# Antibody Fv variants against an HTH gntR-type domain-containing protein

Target, an HTH gntR-type domain-containing protein from Actinomycetes: MSWPSRADRIKHDAAVLVWRQVADDLTADIRSGELPPGSRLPSELDLAEIYGVARVTIRRAVAELRKDGLVVVVHGRGTFVRDR

Starting Fv, numbered sequentially along each chain: VH: EVQLVQSGAEVKKPGESLKISCKGSGYDFLDDYIGWVRQMPGKGLEWMGIIYPPDGNTRYSPSFQGQVTISADKSITTAYLQWSSLKASDTAMYYCARETSQDIWALDYWGQGTLVTVSS VL: DIVMTQTPLSSPVTLGQPASISCRSSQSLQMGEGENFVSWLQQRPGQPPRLLIYKASTRFSGVPDRFSGSGAGTDFTLKISRVEAEDVGVYYCMQDLWIPPTFGGGTKVEIK

Predicted starting complex, target first:
């Protein structure tokens, strides 16, 4: 699944760190149901391209989603939105 | 004990196809990326592209987009670099290297290299 | 693409003396909580590259402590405190923060 660019959603000179902005954007999709439970997030490479940011930024953002219990990493298969 | 073992040296003619391999061992192949790096004779290092073996997703340097194909076969823990039609300018040493998912953000282990010579 | 510019191109050094290699990036490599995402590789004659330093200043496993990295933002330095014969080779800086990853042009360290 290929998402349209979201690079224009990121403010590189704002007080909020870029990885936080990415995490918040994805969180909004999960909470609104745009990314429903059980769906797969785009890969790290894809998300870096979608948001126009470094891979380290994406990895930090996804780690925050895991910490918040919003996603789960299934080894060898990807990152999925958690049920409930 | 992390090892990346590459296929042997190749001597080819222009227009021939070629697929070279990089077999990973000593770590979980599905955890990490594999990148390919070119080194032309007497020159520096050039990043060619990267693959994430679990899903096969790839990214290429603009200089190499459309020039090579990177692939992986996770069942045998092997990544590949492939040309459909070699040119004399493809003569170089080609390295594979691992980028771990750990917090390193570098190419931490490298294959021994595969020398490709393309001459008529 | 982020350009990584190394100086000097060649560094002949007397055995036991220090060497210092500079790397400048076209954009800041500092991110998050002040971490700097530059790495240093060593390529001995006839060998593949090997990782020496990552995140500007952290030595990779098995790398002698005579190798040290420093710098922030756009300016980074690799130092060898006392050059040994086995340190002859070409040294590269690299950034992997932005796609595509890019290398510096290399610095050849030689014993004079």

All structures, and all calls on whether binding rises, falls or holds, are computed rather than measured.

## 1. Light-chain W98E

Adding light-chain W98E is predicted to make binding much weaker. In the starting design, this CDR-L3 tryptophan rests against target V53 and A54; the mutant cannot be placed reliably. Glutamate probably covers that nonpolar patch poorly. The starting design remains the current lead.

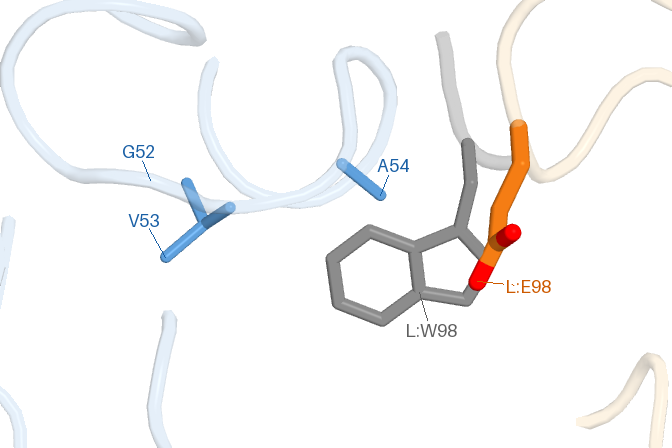
Light-chain W98E beside target G52, V53 and A54, with the old side chain gray, the new one orange and target residues blue. Throughout, dashed lines are the polar contacts of just the one model drawn; only those that persist from model to model count as bonds in the text.

## 2. Heavy-chain N57S

Once heavy-chain N57S is made, the Fv is expected to bind more loosely. The CDR-H2 asparagine hydrogen-bonds to target S43 and D46 and lies against L45. The mutant's pose is uncertain, but serine may be too short to bridge both partners. Asparagine stays.

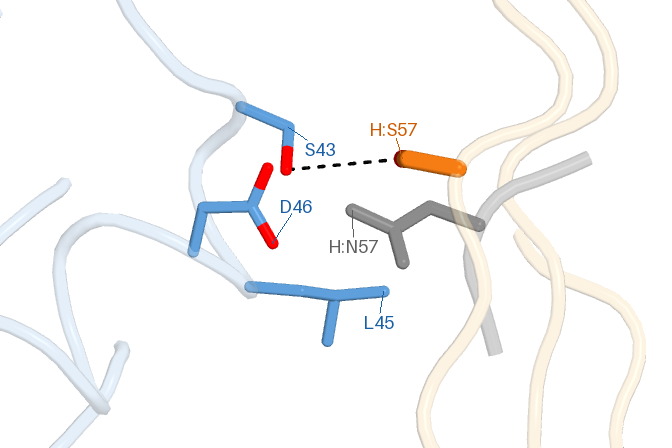
Heavy-chain N57S with target S43, L45 and D46.

## 3. Heavy-chain R59W

Heavy-chain R59W: probable large impairment. This CDR-H2 arginine forms salt bridges with target D46 and E49, packs against L45 and hydrogen-bonds to its backbone. Tryptophan gives no dependable pose, plausibly because it cannot pair with the two acids. The current lead stands.

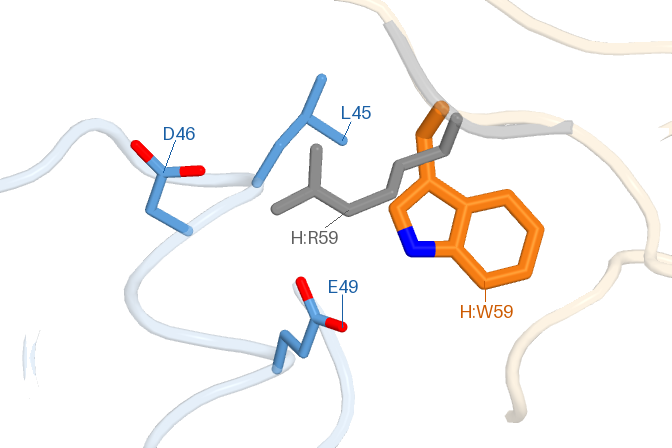
Heavy-chain R59W, laid onto the earlier pose, with target L45, D46 and E49.

## 4. Heavy-chain Y33V

Adding heavy-chain Y33V should weaken predicted binding sharply. The CDR-H1 tyrosine hydrogen-bonds to target E44 and packs against E44 and L45. The mutant's placement is unresolved; valine lacks both the reach and the hydroxyl, which likely explains the loss. Tyrosine stays.

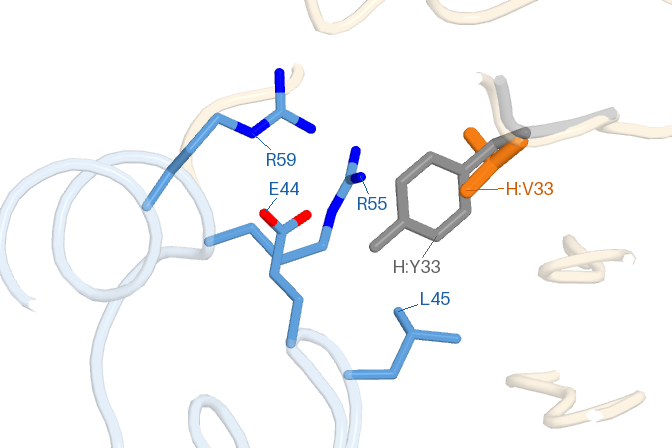
Heavy-chain Y33V, laid onto the earlier pose, with target E44, L45, R55 and R59.

## 5. Heavy-chain I50T and R59L, light-chain I99M

With heavy-chain I50T and R59L and light-chain I99M, the Fv is predicted to bind far more loosely. Originally, both heavy-chain residues touch target L45, and light-chain I99 touches target R55. No trustworthy pose emerges. Losing the arginine's salt bridges is a plausible cause, but the three effects cannot be separated. None is kept.

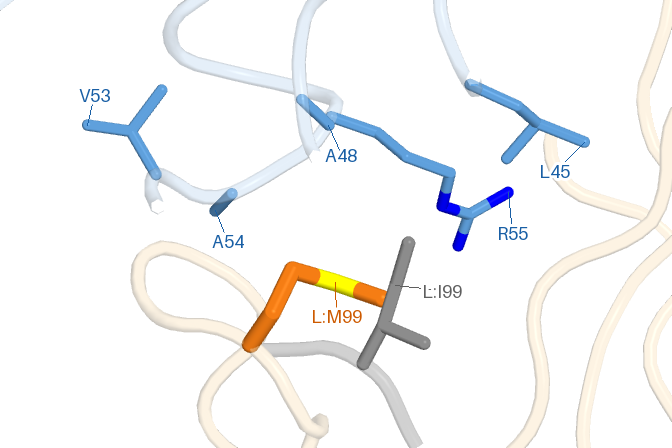
Light-chain I99M with target L45, A48, V53, A54 and R55.

## 6. Light-chain I99D

Light-chain I99D: probable impairment. Isoleucine packs against target R55, and the mutant has no settled pose. An acid near arginine looks attractive, but that arginine already pairs with heavy-chain E99 and light-chain D96, so nonpolar contact may be worth more than a third charge. The substitution is dropped.

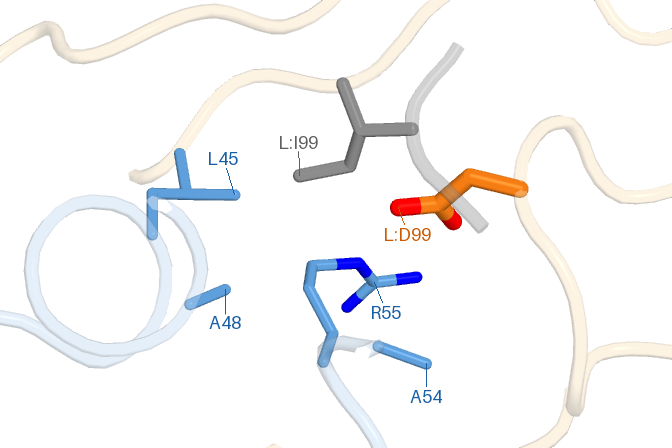
Light-chain I99D with target L45, A48, A54 and R55.

## 7. Heavy-chain N57Y

Adding heavy-chain N57Y is expected to make binding far weaker. The mutant cannot be positioned with confidence. A bulky ring probably cannot reproduce asparagine's hydrogen bonds to target S43 and D46. The current lead is unchanged.

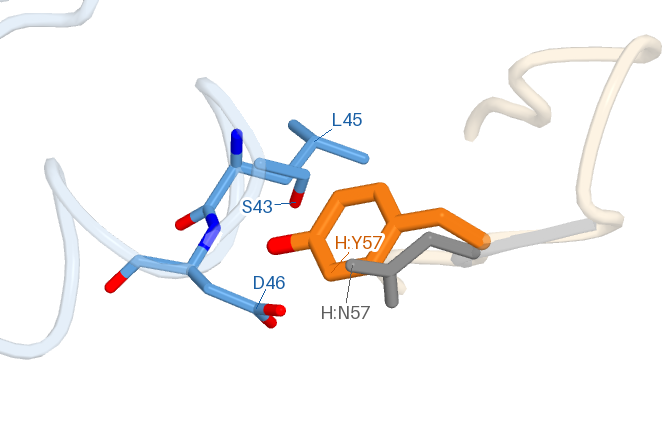
Heavy-chain N57Y, laid onto the earlier pose, with target S43, L45 and D46.

## 8. Heavy-chain D55N

Once heavy-chain D55N is made, modelled binding is much looser. This CDR-H2 aspartate only grazes target S43, and the mutant lacks a reliable pose, so the contacts do not explain the loss. Aspartate stays.

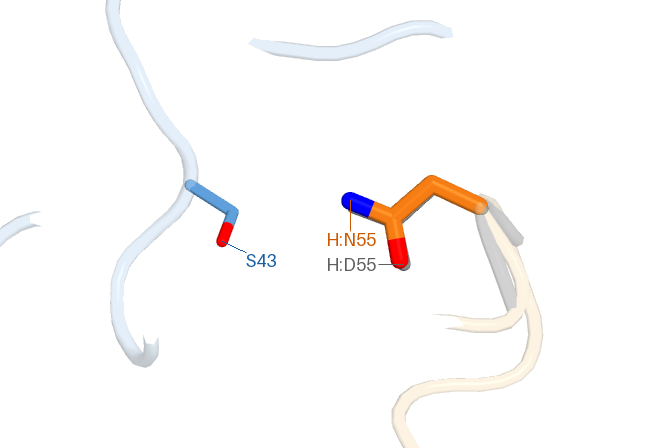
Heavy-chain D55N, laid onto the earlier pose, with target S43.

## 9. Heavy-chain W105F

Heavy-chain W105F: probable wash. Both rings pack from CDR-H3 against target R55, V56 and R59, suggesting that the smaller aromatic suffices. Elsewhere, heavy-chain Q102 and light-chain M31 and L97 gain contacts, while heavy-chain Y33 loses its packing against target E44. The current lead keeps tryptophan.

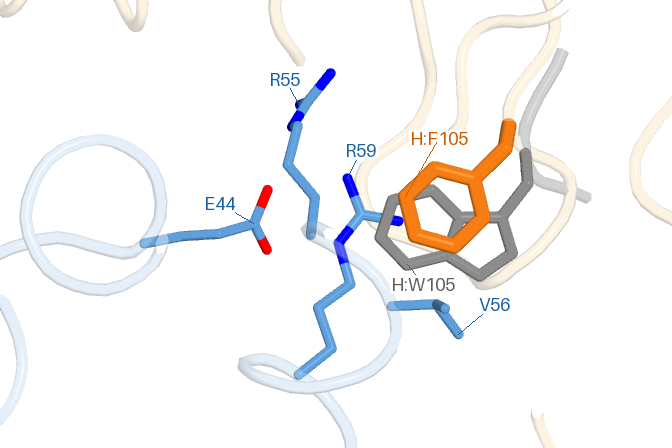
Heavy-chain W105F with target E44, R55, V56 and R59.

## 10. Heavy-chain R59T

Adding heavy-chain R59T should make computed binding much weaker. The pose becomes uncertain, and a short, neutral threonine cannot replace the salt bridges to target D46 and E49. As with tryptophan, the missing charge is the likely problem. Arginine stays.

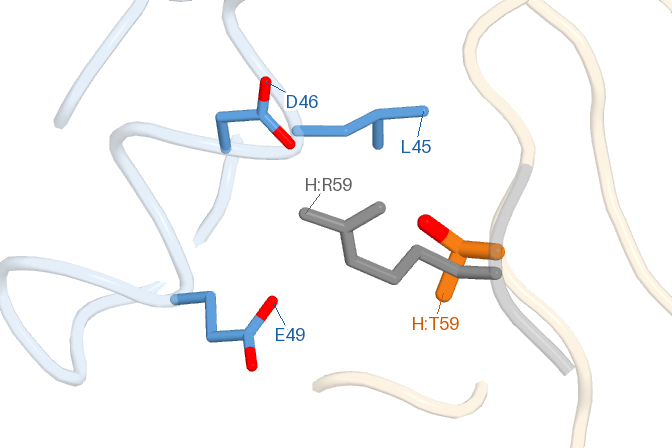
Heavy-chain R59T with target L45, D46 and E49.

## 11. Light-chain G32D

Once light-chain G32D is made, the Fv is predicted to bind far more tightly. The CDR-L1 glycine has no lasting target contact, whereas aspartate packs against target L17 and hydrogen-bonds to the V18 backbone. Light-chain M31 also meets target V56, and light-chain E33 hydrogen-bonds to target W19, although heavy-chain Y33 stops packing against target E44. The loop appears to gain an extra foothold. This mutant becomes the current lead.

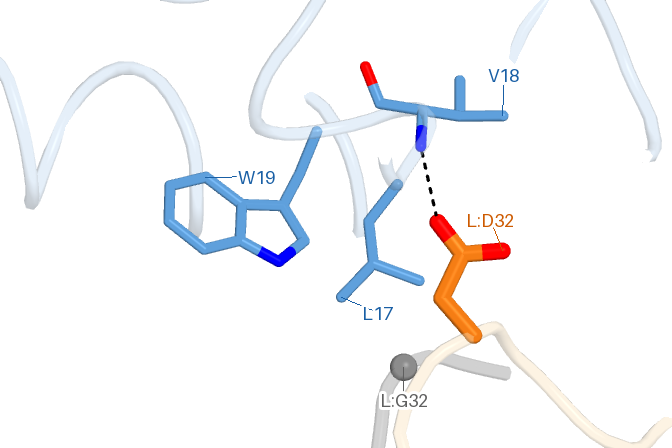
Light-chain G32D with target L17, V18 and W19.

## 12. Light-chain F37E

Light-chain F37E: probable improvement. The CDR-L1 phenylalanine lies against target V56, which glutamate only brushes, so the contacts do not account for the gain. The substitution joins light-chain G32D in the current lead.

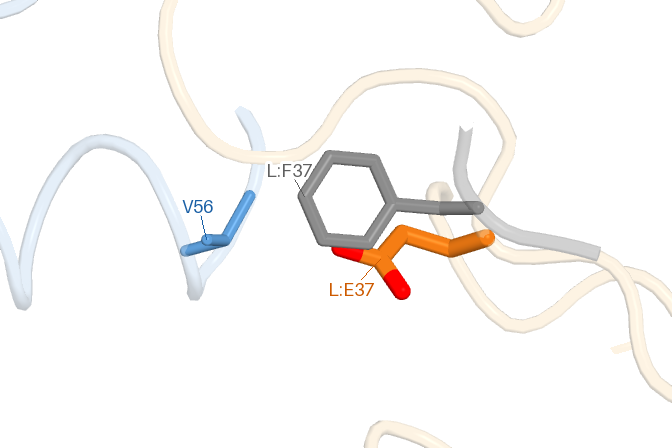
Light-chain F37E with target V56.

## 13. Light-chain E33Q

Adding light-chain E33Q should leave predicted binding about the same. In the current lead, this glutamate only skims target W19 and R60, and glutamine does likewise. The charge seems to matter little in this setting. Glutamate stays.

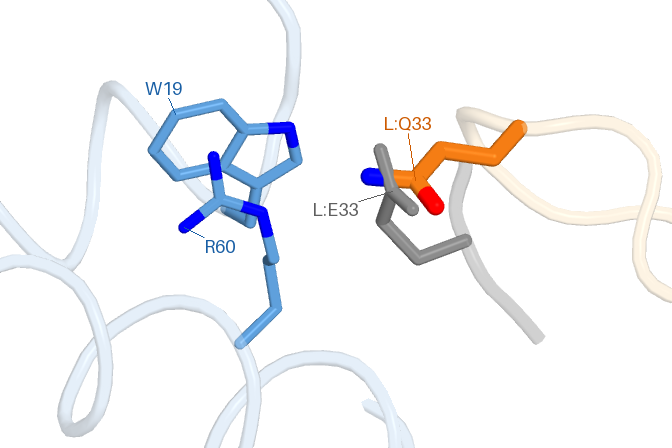
Light-chain E33Q with target W19 and R60.

## 14. Heavy-chain Y33R

With heavy-chain Y33R in place, the Fv is expected to bind far more loosely. Tyrosine hydrogen-bonds to target E44 and rests against L45; the mutant has no convincing pose. Arginine could in principle pair with the acid, so the ring's shape probably matters. The current lead stands.

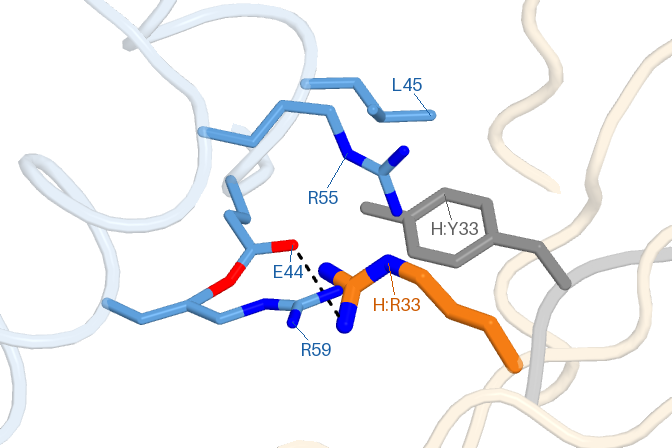
Heavy-chain Y33R with target E44, L45, R55 and R59.

## 15. Heavy-chain N57H

Heavy-chain N57H: probable large impairment. Its new contacts cannot be assigned reliably. Histidine can form hydrogen bonds, as can serine and tyrosine, which suggests that target S43 and D46 suit asparagine's particular size and geometry. The substitution is dropped.

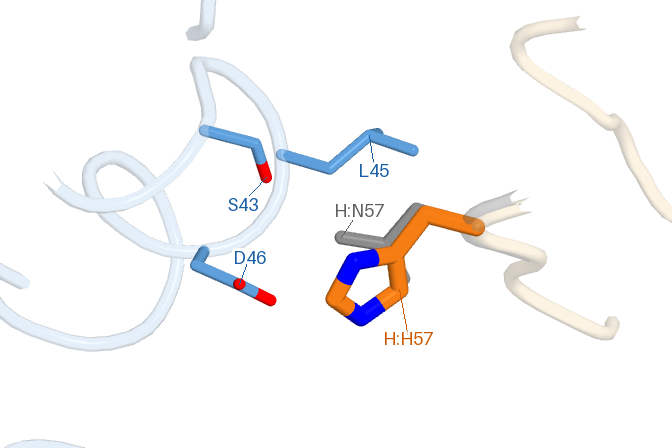
Heavy-chain N57H, laid onto the earlier pose, with target S43, L45 and D46.

## 16. Light-chain D32E, I99L and P101L

Adding light-chain D32E, I99L and P101L is predicted to make binding tighter. Light-chain E32 still packs against target L17 and V18, but gives up aspartate's packing against W19 and its hydrogen bonds to the V18 and W19 backbone. Light-chain L99 preserves contact with target R55, which light-chain L101 now grazes where proline had no steady contact.

New packing joins heavy-chain L30 to target H75, light-chain E33 to target L17, and light-chain W98 to target G52. This may outweigh the lost bonds, though no single substitution can be credited. All three enter the current lead.

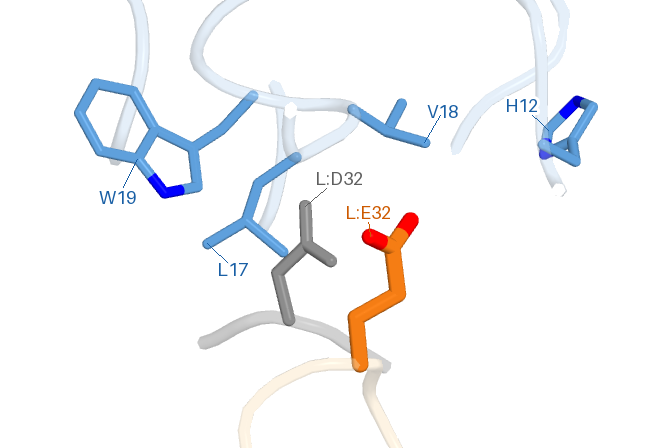
Light-chain D32E with target H12, L17, V18 and W19.

## 17. Heavy-chain D31T, Y33Q and P54Y

Once heavy-chain D31T, Y33Q and P54Y are made, modelled binding is looser. Threonine loses aspartate's hydrogen bond to target H75. Glutamine gives up target E44 and L45, merely brushing target R55 and R59. The new tyrosine extends proline's contact with target G76 to R77 and G78.

Heavy-chain Y52 takes over target E44 and L45, but heavy-chain N57 and R59 lose hydrogen bonds to target D46 and L45, respectively. The polar losses may dominate, though individual effects are unresolved. None is kept.

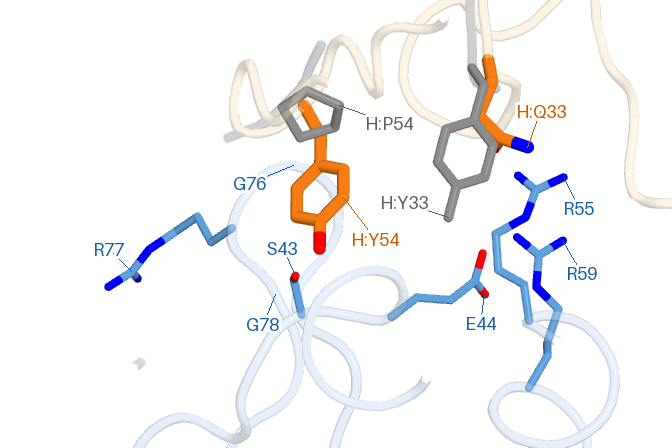
Heavy-chain P54Y and Y33Q with target E44, R55, R59, G76, R77 and G78.

## 18. Heavy-chain D28E, light-chain E32K and E33D

Heavy-chain D28E with light-chain E32K and E33D: probable large impairment. Heavy-chain E28 keeps the hydrogen bond to target H75 and adds packing, while heavy-chain K74 gains a bond to the target G76 backbone. Light-chain K32 trades packing against target L17 and V18 for a hydrogen bond to the target H12 backbone. Light-chain D33 loses the current lead's packing against target L17 and hydrogen bond to W19, scarcely reaching R60. Releasing this patch likely drives the loss, but no substitution is isolated. All are dropped.

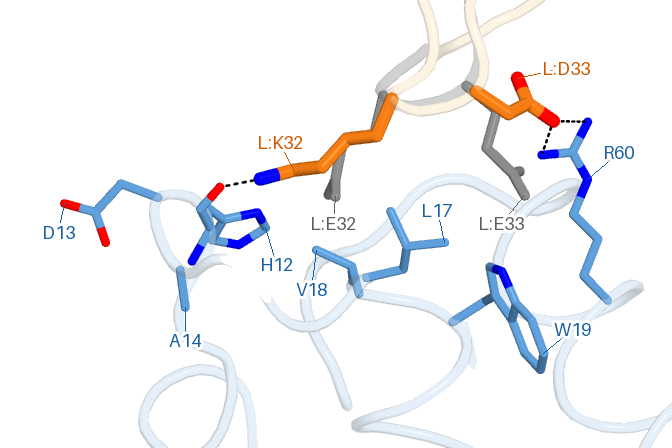
Light-chain E32K and E33D with target H12, L17, V18, W19 and R60.

## Final design and target preferences

Mutant 16 is the best overall, with predicted binding far stronger than at the start and a confidently modelled interface. It carries light-chain G32E, F37E, I99L and P101L.

Final sequence: VH: EVQLVQSGAEVKKPGESLKISCKGSGYDFLDDYIGWVRQMPGKGLEWMGIIYPPDGNTRYSPSFQGQVTISADKSITTAYLQWSSLKASDTAMYYCARETSQDIWALDYWGQGTLVTVSS VL: DIVMTQTPLSSPVTLGQPASISCRSSQSLQMEEGENEVSWLQQRPGQPPRLLIYKASTRFSGVPDRFSGSGAGTDFTLKISRVEAEDVGVYYCMQDLWLPLTFGGGTKVEIK

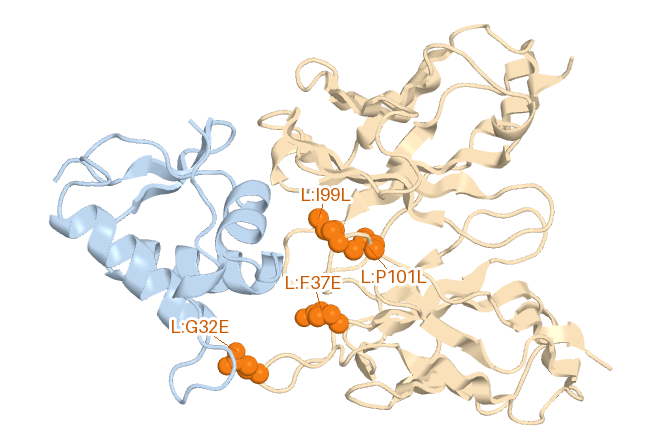
The final complex, target pale blue and binder pale orange, with side chains that differ from the start as orange spheres.

Against target S43 to E49, the predictions favor three heavy-chain side chains: tyrosine at 33, asparagine at 57 and positively charged arginine at 59. Around target R55 and V56, they favor keeping the acids at heavy-chain 99 and light-chain 96, an aromatic at heavy-chain 105, and an aliphatic residue at light-chain 99. Light-chain W98 covers target G52 to A54, while heavy-chain D28, L30 and D31 hold target H75.

At target L17 to W19, the predictions favor an acidic side chain at light-chain 32. They also prefer glutamate to phenylalanine at light-chain 37, and aspartate to asparagine at heavy-chain 55, for reasons the contacts leave open. They argue against replacing heavy-chain Y33, N57 or R59, putting acids at light-chain 98 or 99 and, less certainly, putting lysine at light-chain 32.